The target was a plasmid stabilization protein from Planctomycetia.

Target sequence: MNGRISKRRAAERDLVDVFHYYLSKKTLKTARGFLTQAEATFERLAKMPSLGTRYHLPGRDDVEVRYMPISRFRMYIVFYRPATDGVEILRVIHGARDIESLAGLHPG

Starting nanobody, numbered sequentially along its chain: QVQLVESGGGLVQAGGSLRLSCAASGSLSNVISRGWYRQAPGKQRELVAAINVGDYIYYADSVKGRFTLSRDNAKNTVYLQMNSLKPEDTAVYYCNVGRFRSYWGQGTQVTVSS

Backbone model:
């Protein structure tokens, strides 16, 4: 049974932003390669949702968020939550540059 | 709360070397990345080097081959070895820890004279 992949609007926006970054800084081939590797990573997570590392939200042990680097683009990190039938992709961010963008994952 | 203290900055001649240290204290759970930024007068702060949870290390193109990022987990410290320094490397260097938000040190001045 194939796991389901859903993406929040913020994650879709993240993917577009990274695509445009690579298009402007490298090549179309690299930008397309990023999307291919991101999707391949999402597929692995959907089949094995516990594969990533638990990201502990302060005060919310009841909420399971996990993260994993994107294959071959390893400064970019997928934040996701396991779902009953797969995974929900929450964000795709540069692990050093984009940390402040995670504010939307935290209550308050 | 995370506190970061940079050290190792100073004045050095072009071609010389410096080693920056960033000691961390406080809670380090959920650390996504650790690294160094720099800011020269009148310029925006830029990412210099960072290591993420997967042990992948990023370097800015301007420092590749000259700077080396490393860490000592027992001391909660990251290091930036800066070799072949150029006047263009003159800046305040800030260490950074990325968790659910960014934490910054106070900064350490690096000045490279020609």
């Amino acid at each position: 049974m194939n796991g389901r992949i859903s993406k929040r609007r913020a994650a879709e926006r993240d993917l577009v932003d990274v695509f445009h970054y690579y298009l402007s800084k490298k090549t179309l081939k690299t930008a397309r390669g990023f999307l291919t590797q991101a999707e391949a990573t999402f597929e692995r997570l959907a089949k094995m949702p516990s594969l990533g590392t638990r990201y502990h939200l302060p005060g919310r042990d009841d909420v399971e968020v996990r993260y994993m680097p994107i294959s071959r683009f390893r400064m970019y990190i997928v934040f996701y939550r396991p779902a009953t039938d797969g995974v929900e992709i929450l964000r795709v961010i540069h692990g050093a540059r984009d940390i402040e963008s995670l504010a939307g994952l935290h209550p308050g | 709360q995370v506190q970061l203290v940079e050290s190792g900055g100073g004045l050095v001649q072009a071609g010389g070397s410096l080693r920056l240290s960033c000691a961390a204290s406080g809670s380090l759970s959920n650390v996504i990345s650790r690294g160094w930024y720099r800011q020269a007068p009148g310029k925006q702060r830029e990412l210099v080097a960072a290591i993420n949870v997967g042990d992948y290390i990023y370097y800015a193109d301007s420092v590749k081959g000259r700077f080396t990022l490393s860490r000592d987990n027992a001391k909660n410290t990251v290091y930036l070895q800066m070799n072949s320094l150029k006047p263009e490397d003159t800046a305040v260097y800030y260490c950074n820890v990325g968790r659910f938000r960014s934490y910054w040190g106070q900064g350490t001045q690096v000045t490279v004279s020609s």

Every structure and binding outcome described here was predicted by computation, and none was measured.

The first design, I32F/F100Y, changed two binder residues. Ile32 in CDR1 had rested against target residues Tyr55, Tyr67, Phe79, Gly95 and Ile99, while Phe100 in CDR3 had contacted Tyr55, Pro58 and His106, with a backbone hydrogen bond to Tyr55. Predicted affinity decreased, and the starting sequence remained the template. Phe32 exchanged target Gly95 for Leu102, and Tyr100 bonded to the backbone of target His56 but lost the Tyr55 bond and the His106 contact. Either replacement could have been responsible.

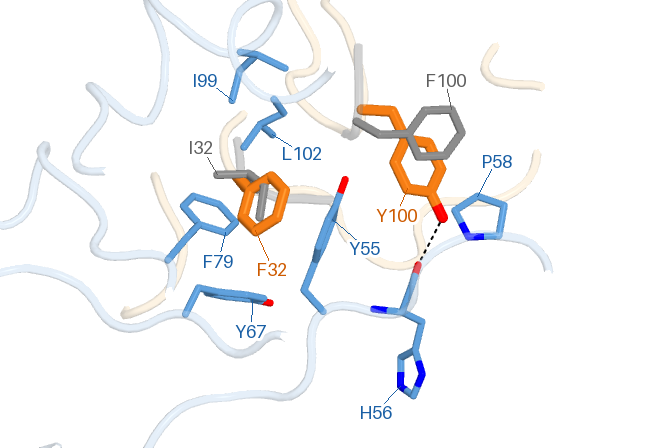
I32F/F100Y with target Tyr55, His56, Pro58, Tyr67, Phe79, Ile99 and Leu102, showing old side chains in gray, new ones in orange and target residues in blue. The close-ups each come from a single predicted structure, whose polar contacts are dashed; some don't hold up in repeat predictions, and the text doesn't count them.

R101I replaced a CDR3 arginine that had only grazed target Ile99 and Glu100. The design ranked worse than the template. Ile101 could not be placed with confidence, so its contacts offered no explanation, although removing a positive charge near Glu100 or putting a branched side chain in this loop may have carried a cost.

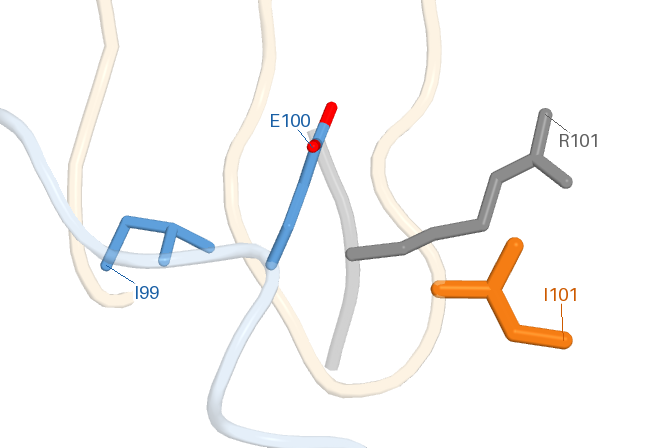
R101I beside target Ile99 and Glu100.

V53F enlarged a CDR2 valine whose only partner had been target Tyr67. Predicted binding was stronger, and the design became the template. Phe53 kept Tyr67 and also reached target Met68, Pro69 and Ile77, which suggested that the ring covered a hydrophobic strand surface that valine was too short to span. Elsewhere, binder Asp61 gained a salt bridge to target Lys26, and binder Phe100 lost its backbone bond to target Tyr55.

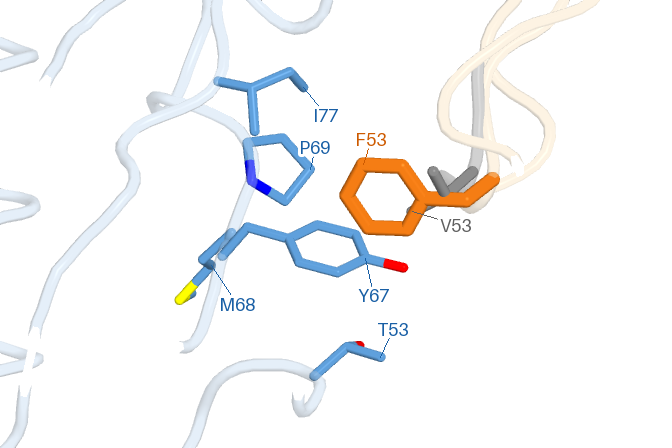
V53F among target Thr53, Tyr67, Met68, Pro69 and Ile77.

F100K put a lysine in place of the CDR3 ring that had lain against target Tyr55, Pro58 and His106. Computed binding went down sharply. Lys100 made a hydrogen bond to His106 but reproduced none of the ring's packing. Binder Ile32 also lost target Gly95 and Ile99, and binder Leu47 lost target Arg97, so the phenylalanine probably helped to seat a wider part of the interface.

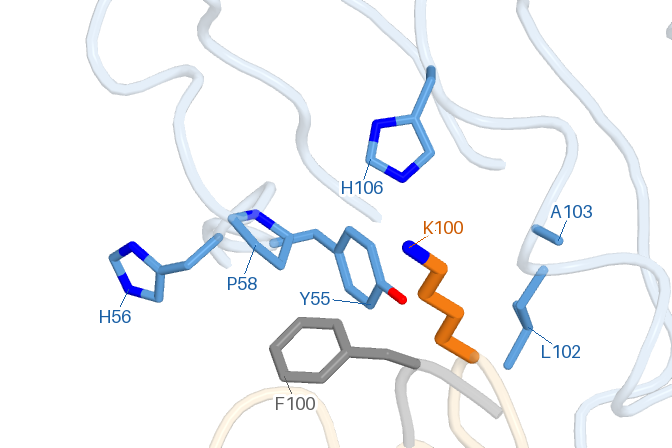
F100K with target Tyr55, His56, Pro58, Leu102, Ala103 and His106.

In CDR2, Y56W exchanged a tyrosine that had leaned on target Arg74 for a larger aromatic residue. The predicted effect was negative. Trp56 met the same arginine and found no additional partner. Binder Phe100 regained its bond to target Tyr55, but binder Tyr58 lost a hydrogen bond to target Arg97 and the Asp61 salt bridge to target Lys26 disappeared, perhaps because the bulkier ring shifted the binder.

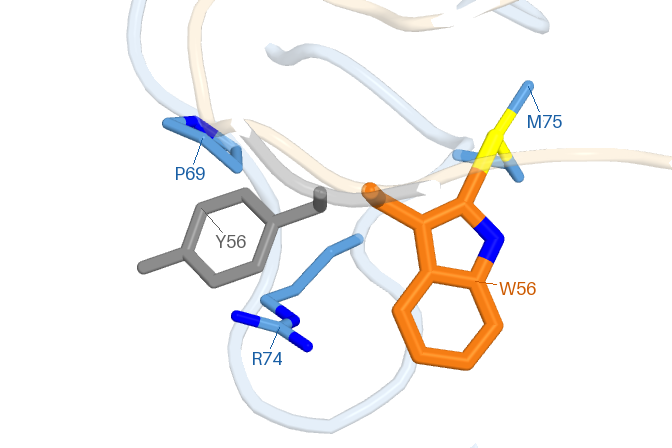
Y56W near target Pro69, Arg74 and Met75.

S29E/G54S altered a CDR1 serine and a CDR2 glycine, neither of which had a consistent contact in the template. Predicted affinity increased, and both replacements were carried forward. Glu29 lay against target His56, and Ser54 brushed target Pro69 and Arg74. The longer glutamate may have suited the polar histidine, and serine may have steadied a flexible loop position, but their contributions could not be separated.

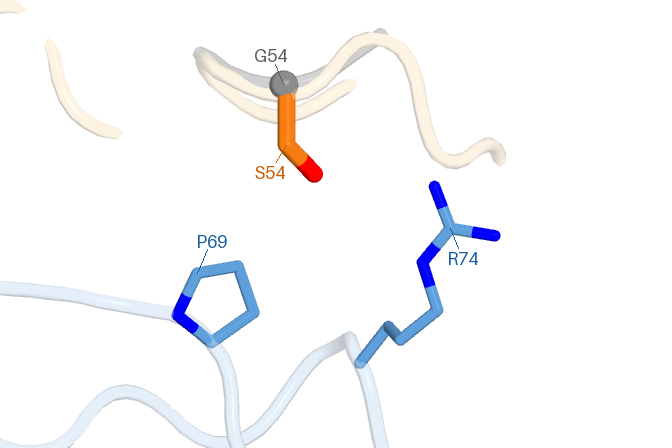
G54S next to target Pro69 and Arg74.

Y56Q removed the ring of binder Tyr56, which in the new template contacted both Arg74 and Met75 of the target. Predicted binding was weaker. Gln56 retained both partners, so the contacts alone did not account for the change. A flexible amide plausibly covered these long side chains less well than a flat aromatic ring.

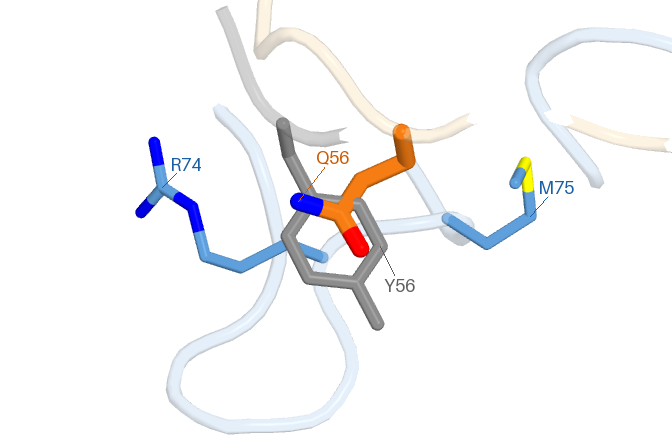
Y56Q with target Arg74 and Met75.

S102L introduced a hydrophobic side chain at a CDR3 serine whose backbone had been hydrogen-bonded to target Glu100. Computed binding went down. Leu102 preserved that bond and added packing against target Ile99 and Glu100. The added contact evidently did not pay, possibly because a small polar residue was a better neighbor for the glutamate's charged group.

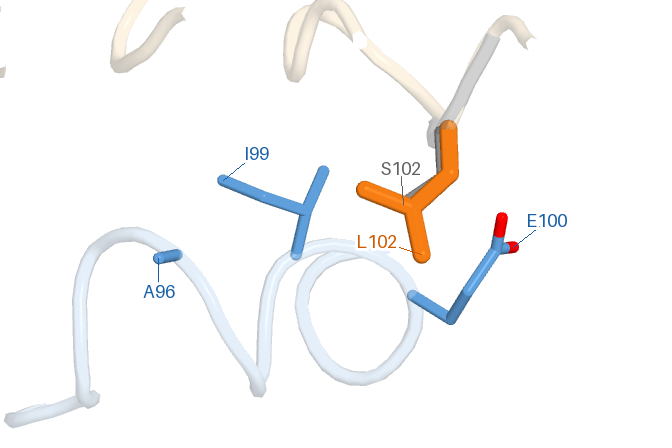
S102L beside target Ala96, Ile99 and Glu100.

Y58D/S102E added two acidic residues to the binder. Tyr58 had touched target Met75 and formed a hydrogen bond with Arg97, and Ser102 had bonded through its backbone to target Glu100. This design ranked far worse than the template. Asp58 formed a salt bridge with Arg97 but gave up Met75, while Glu102 placed its negative charge close to that of Glu100. Repulsion and lost aromatic packing may both have worked against the new salt bridge.

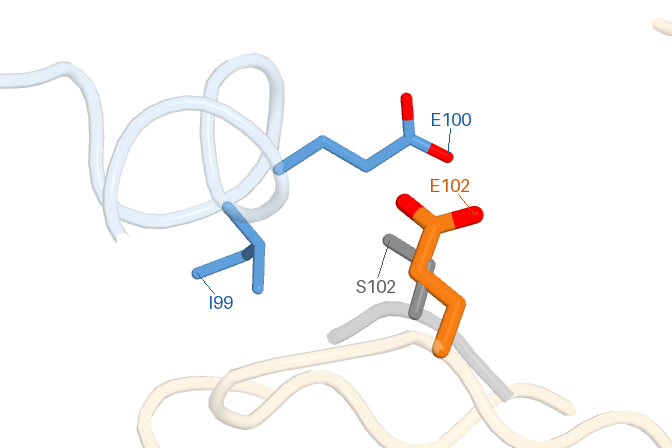
S102E with target Ile99 and Glu100.

Y56T placed a short, hydroxyl-bearing residue where the binder's tyrosine had rested on target Arg74 and Met75. Predicted affinity decreased. Thr56 still contacted both, and binder Phe100 recovered its backbone bond to target Tyr55, so no lost contact explained the result. Taken with the tryptophan and glutamine designs, it suggested that tyrosine's particular size and shape suited this site.

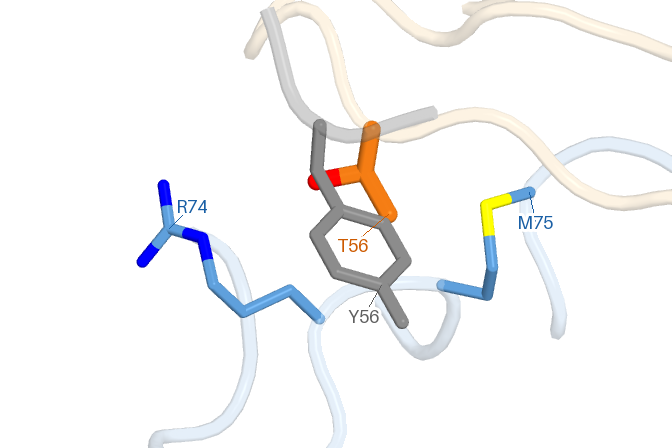
Y56T alongside target Arg74 and Met75.

A50L/Y58P changed two CDR2 residues. Ala50 had made only glancing contact with target Met75 and Ala96, whereas Tyr58 had packed against Met75 and bonded to Arg97. The pair had a negative predicted effect. Leu50 settled against Ala96, but binder Leu47 lost its own contact with that residue, and Pro58 had no lasting partner. One leucine seemed merely to take over from another, leaving the loss of the tyrosine's interactions uncompensated.

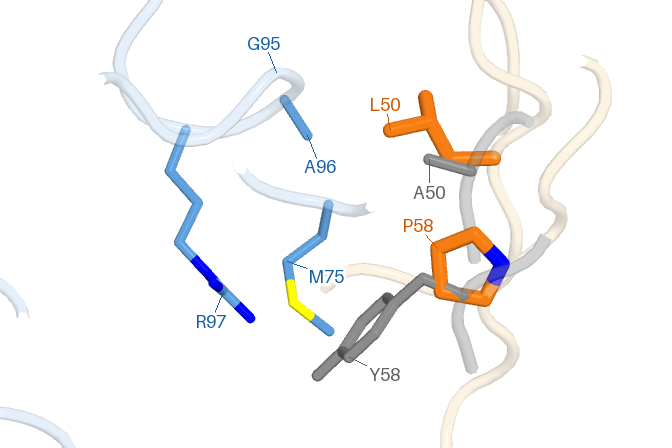
A50L/Y58P with target Met75, Gly95, Ala96 and Arg97.

S33D/F53W replaced binder Ser33, which had been hydrogen-bonded to the backbone of target Gly95, and binder Phe53, which had covered target Tyr67, Met68, Pro69 and Ile77. Predicted binding was much weaker. Neither new side chain had a reliably modelled position, which left the cause uncertain. A charge close to the target backbone and a ring too large for the strand surface were both possibilities.

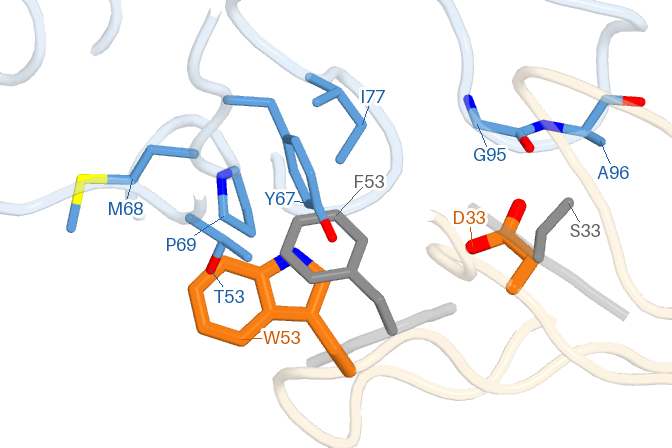
S33D/F53W with target Thr53, Tyr67, Met68, Pro69, Ile77, Gly95 and Ala96.

S33Y changed the same CDR1 serine alone, putting a large ring where its hydroxyl had met the backbone of target Gly95. A large decrease in predicted affinity followed. Tyr33 packed against target Gly95, Ala96 and Ile99, but the hydrogen bond was gone and neighboring binder Ile32 lost its contact with Gly95. The position appeared to need a small side chain that let CDR1 approach the target loop closely.

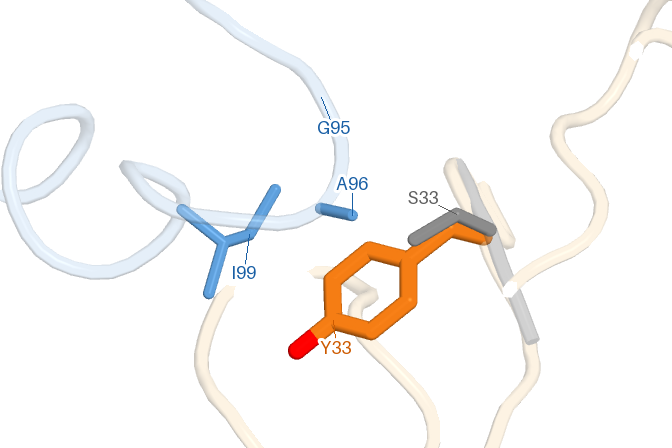
S33Y near target Gly95, Ala96 and Ile99.

I32F was next made on its own, in a template where binder Ile32 contacted target Tyr67, Phe79, Gly95 and Ile99. Computed binding went down steeply. Phe32 added target Tyr55 and Ile77 but lost Gly95, as it had in the first design. Although the site was hydrophobic, a rigid ring probably fitted it less well than the compact, branched isoleucine.

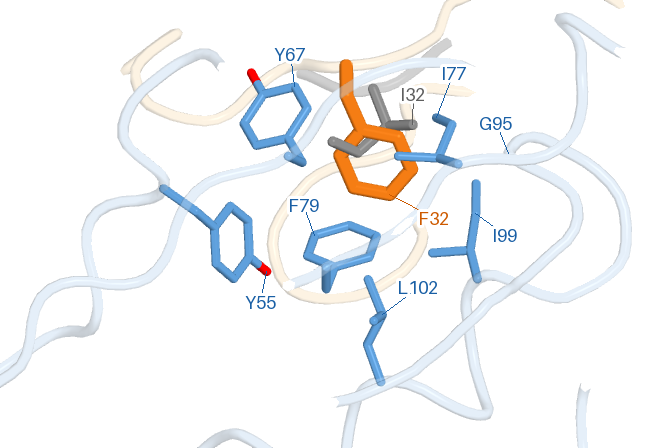
I32F among target Tyr55, Tyr67, Ile77, Phe79, Gly95, Ile99 and Leu102.

R101P put a proline at the CDR3 arginine that had lightly touched target Ile99 and Glu100. The design ranked far better and became the template. Pro101 itself only skimmed Glu100, but the adjacent binder Phe100 gained packing against target Glu100 and Ala103. Proline restricts the backbone, and it may have held the loop in a shape that presented Phe100 to the target helix. Removal of the arginine was an unlikely explanation by itself, since isoleucine here had ranked worse.

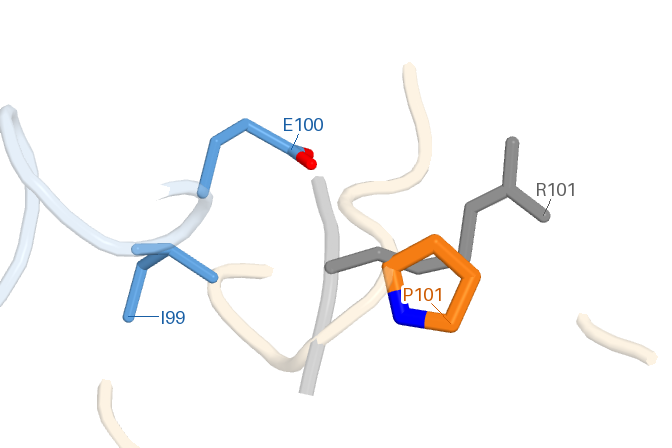
R101P with target Ile99 and Glu100.

E29F/P101G replaced binder Glu29, which had lain against target His56, and binder Pro101, with its marginal contact to target Glu100. The predicted effect was strongly negative. Phe29 kept the His56 contact, Gly101 formed a backbone hydrogen bond to Glu100, and binder Phe100 reached target Leu102, so the contacts did not explain the decline. Greater loop flexibility with glycine would be consistent with the proline result, but a cost from Phe29 could not be excluded.

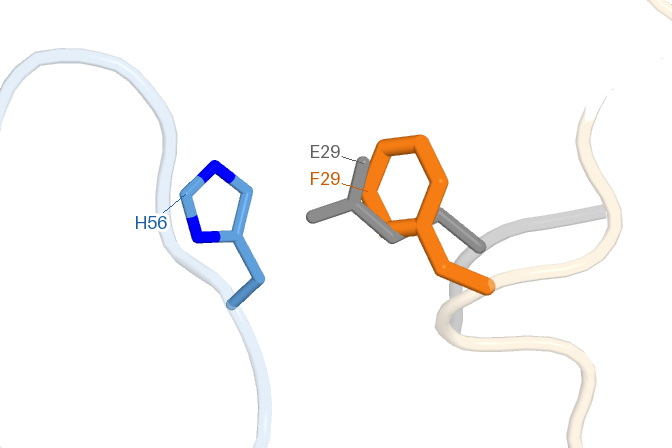
E29F beside target His56.

The best design overall carried S29E/V53F/G54S/R101P. It ranked far better than the starting nanobody, and its interface was predicted with confidence.

Final sequence: QVQLVESGGGLVQAGGSLRLSCAASGSLENVISRGWYRQAPGKQRELVAAINFSDYIYYADSVKGRFTLSRDNAKNTVYLQMNSLKPEDTAVYYCNVGRFPSYWGQGTQVTVSS

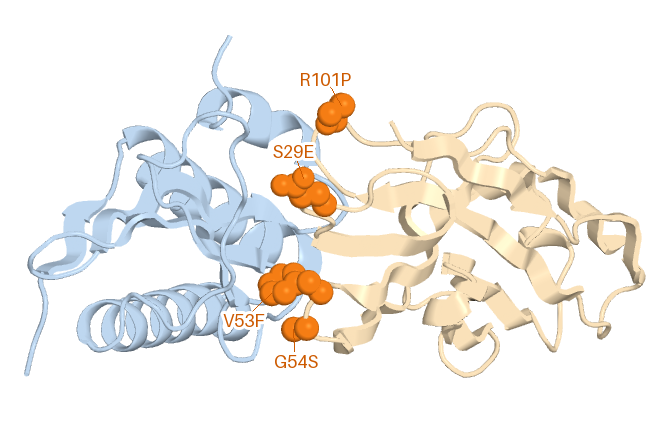
The final complex, with the target in pale blue, the binder in pale orange and the side chains of S29E/V53F/G54S/R101P as orange spheres.

The predictions favored a binder that met the target's hydrophobic surfaces with closely matched side chains: a branched Ile32 against target Tyr67, Phe79, Gly95 and Ile99, an aromatic Phe53 across target Tyr67, Met68, Pro69 and Ile77, and Phe100, followed by a proline, against target Glu100, Ala103 and His106. Tyrosines were preferred at binder positions 56 and 58, along target Arg74, Met75 and Arg97. Small serines at 33 and 102 supplied hydrogen bonds to target Gly95 and Glu100. Binder Glu29 and Ser54 were favored as a pair, and in the final model they respectively contacted target His56 and bonded to target Arg74. Binder Asn30, Tyr37, Leu47, Asn52 and Asp61 also made contacts but were never varied.

The predictions argued against a larger ring at binder position 32 or 56, bulk at 33 or 102, and loss of the ring at 56 or 100. Less certainly, because they appeared only in pairs, they also disfavored an acid facing target Glu100 and a glycine at binder position 101. Additional contacts alone often failed to increase predicted affinity, which seemed to depend more on side-chain fit and on the shape of CDR3.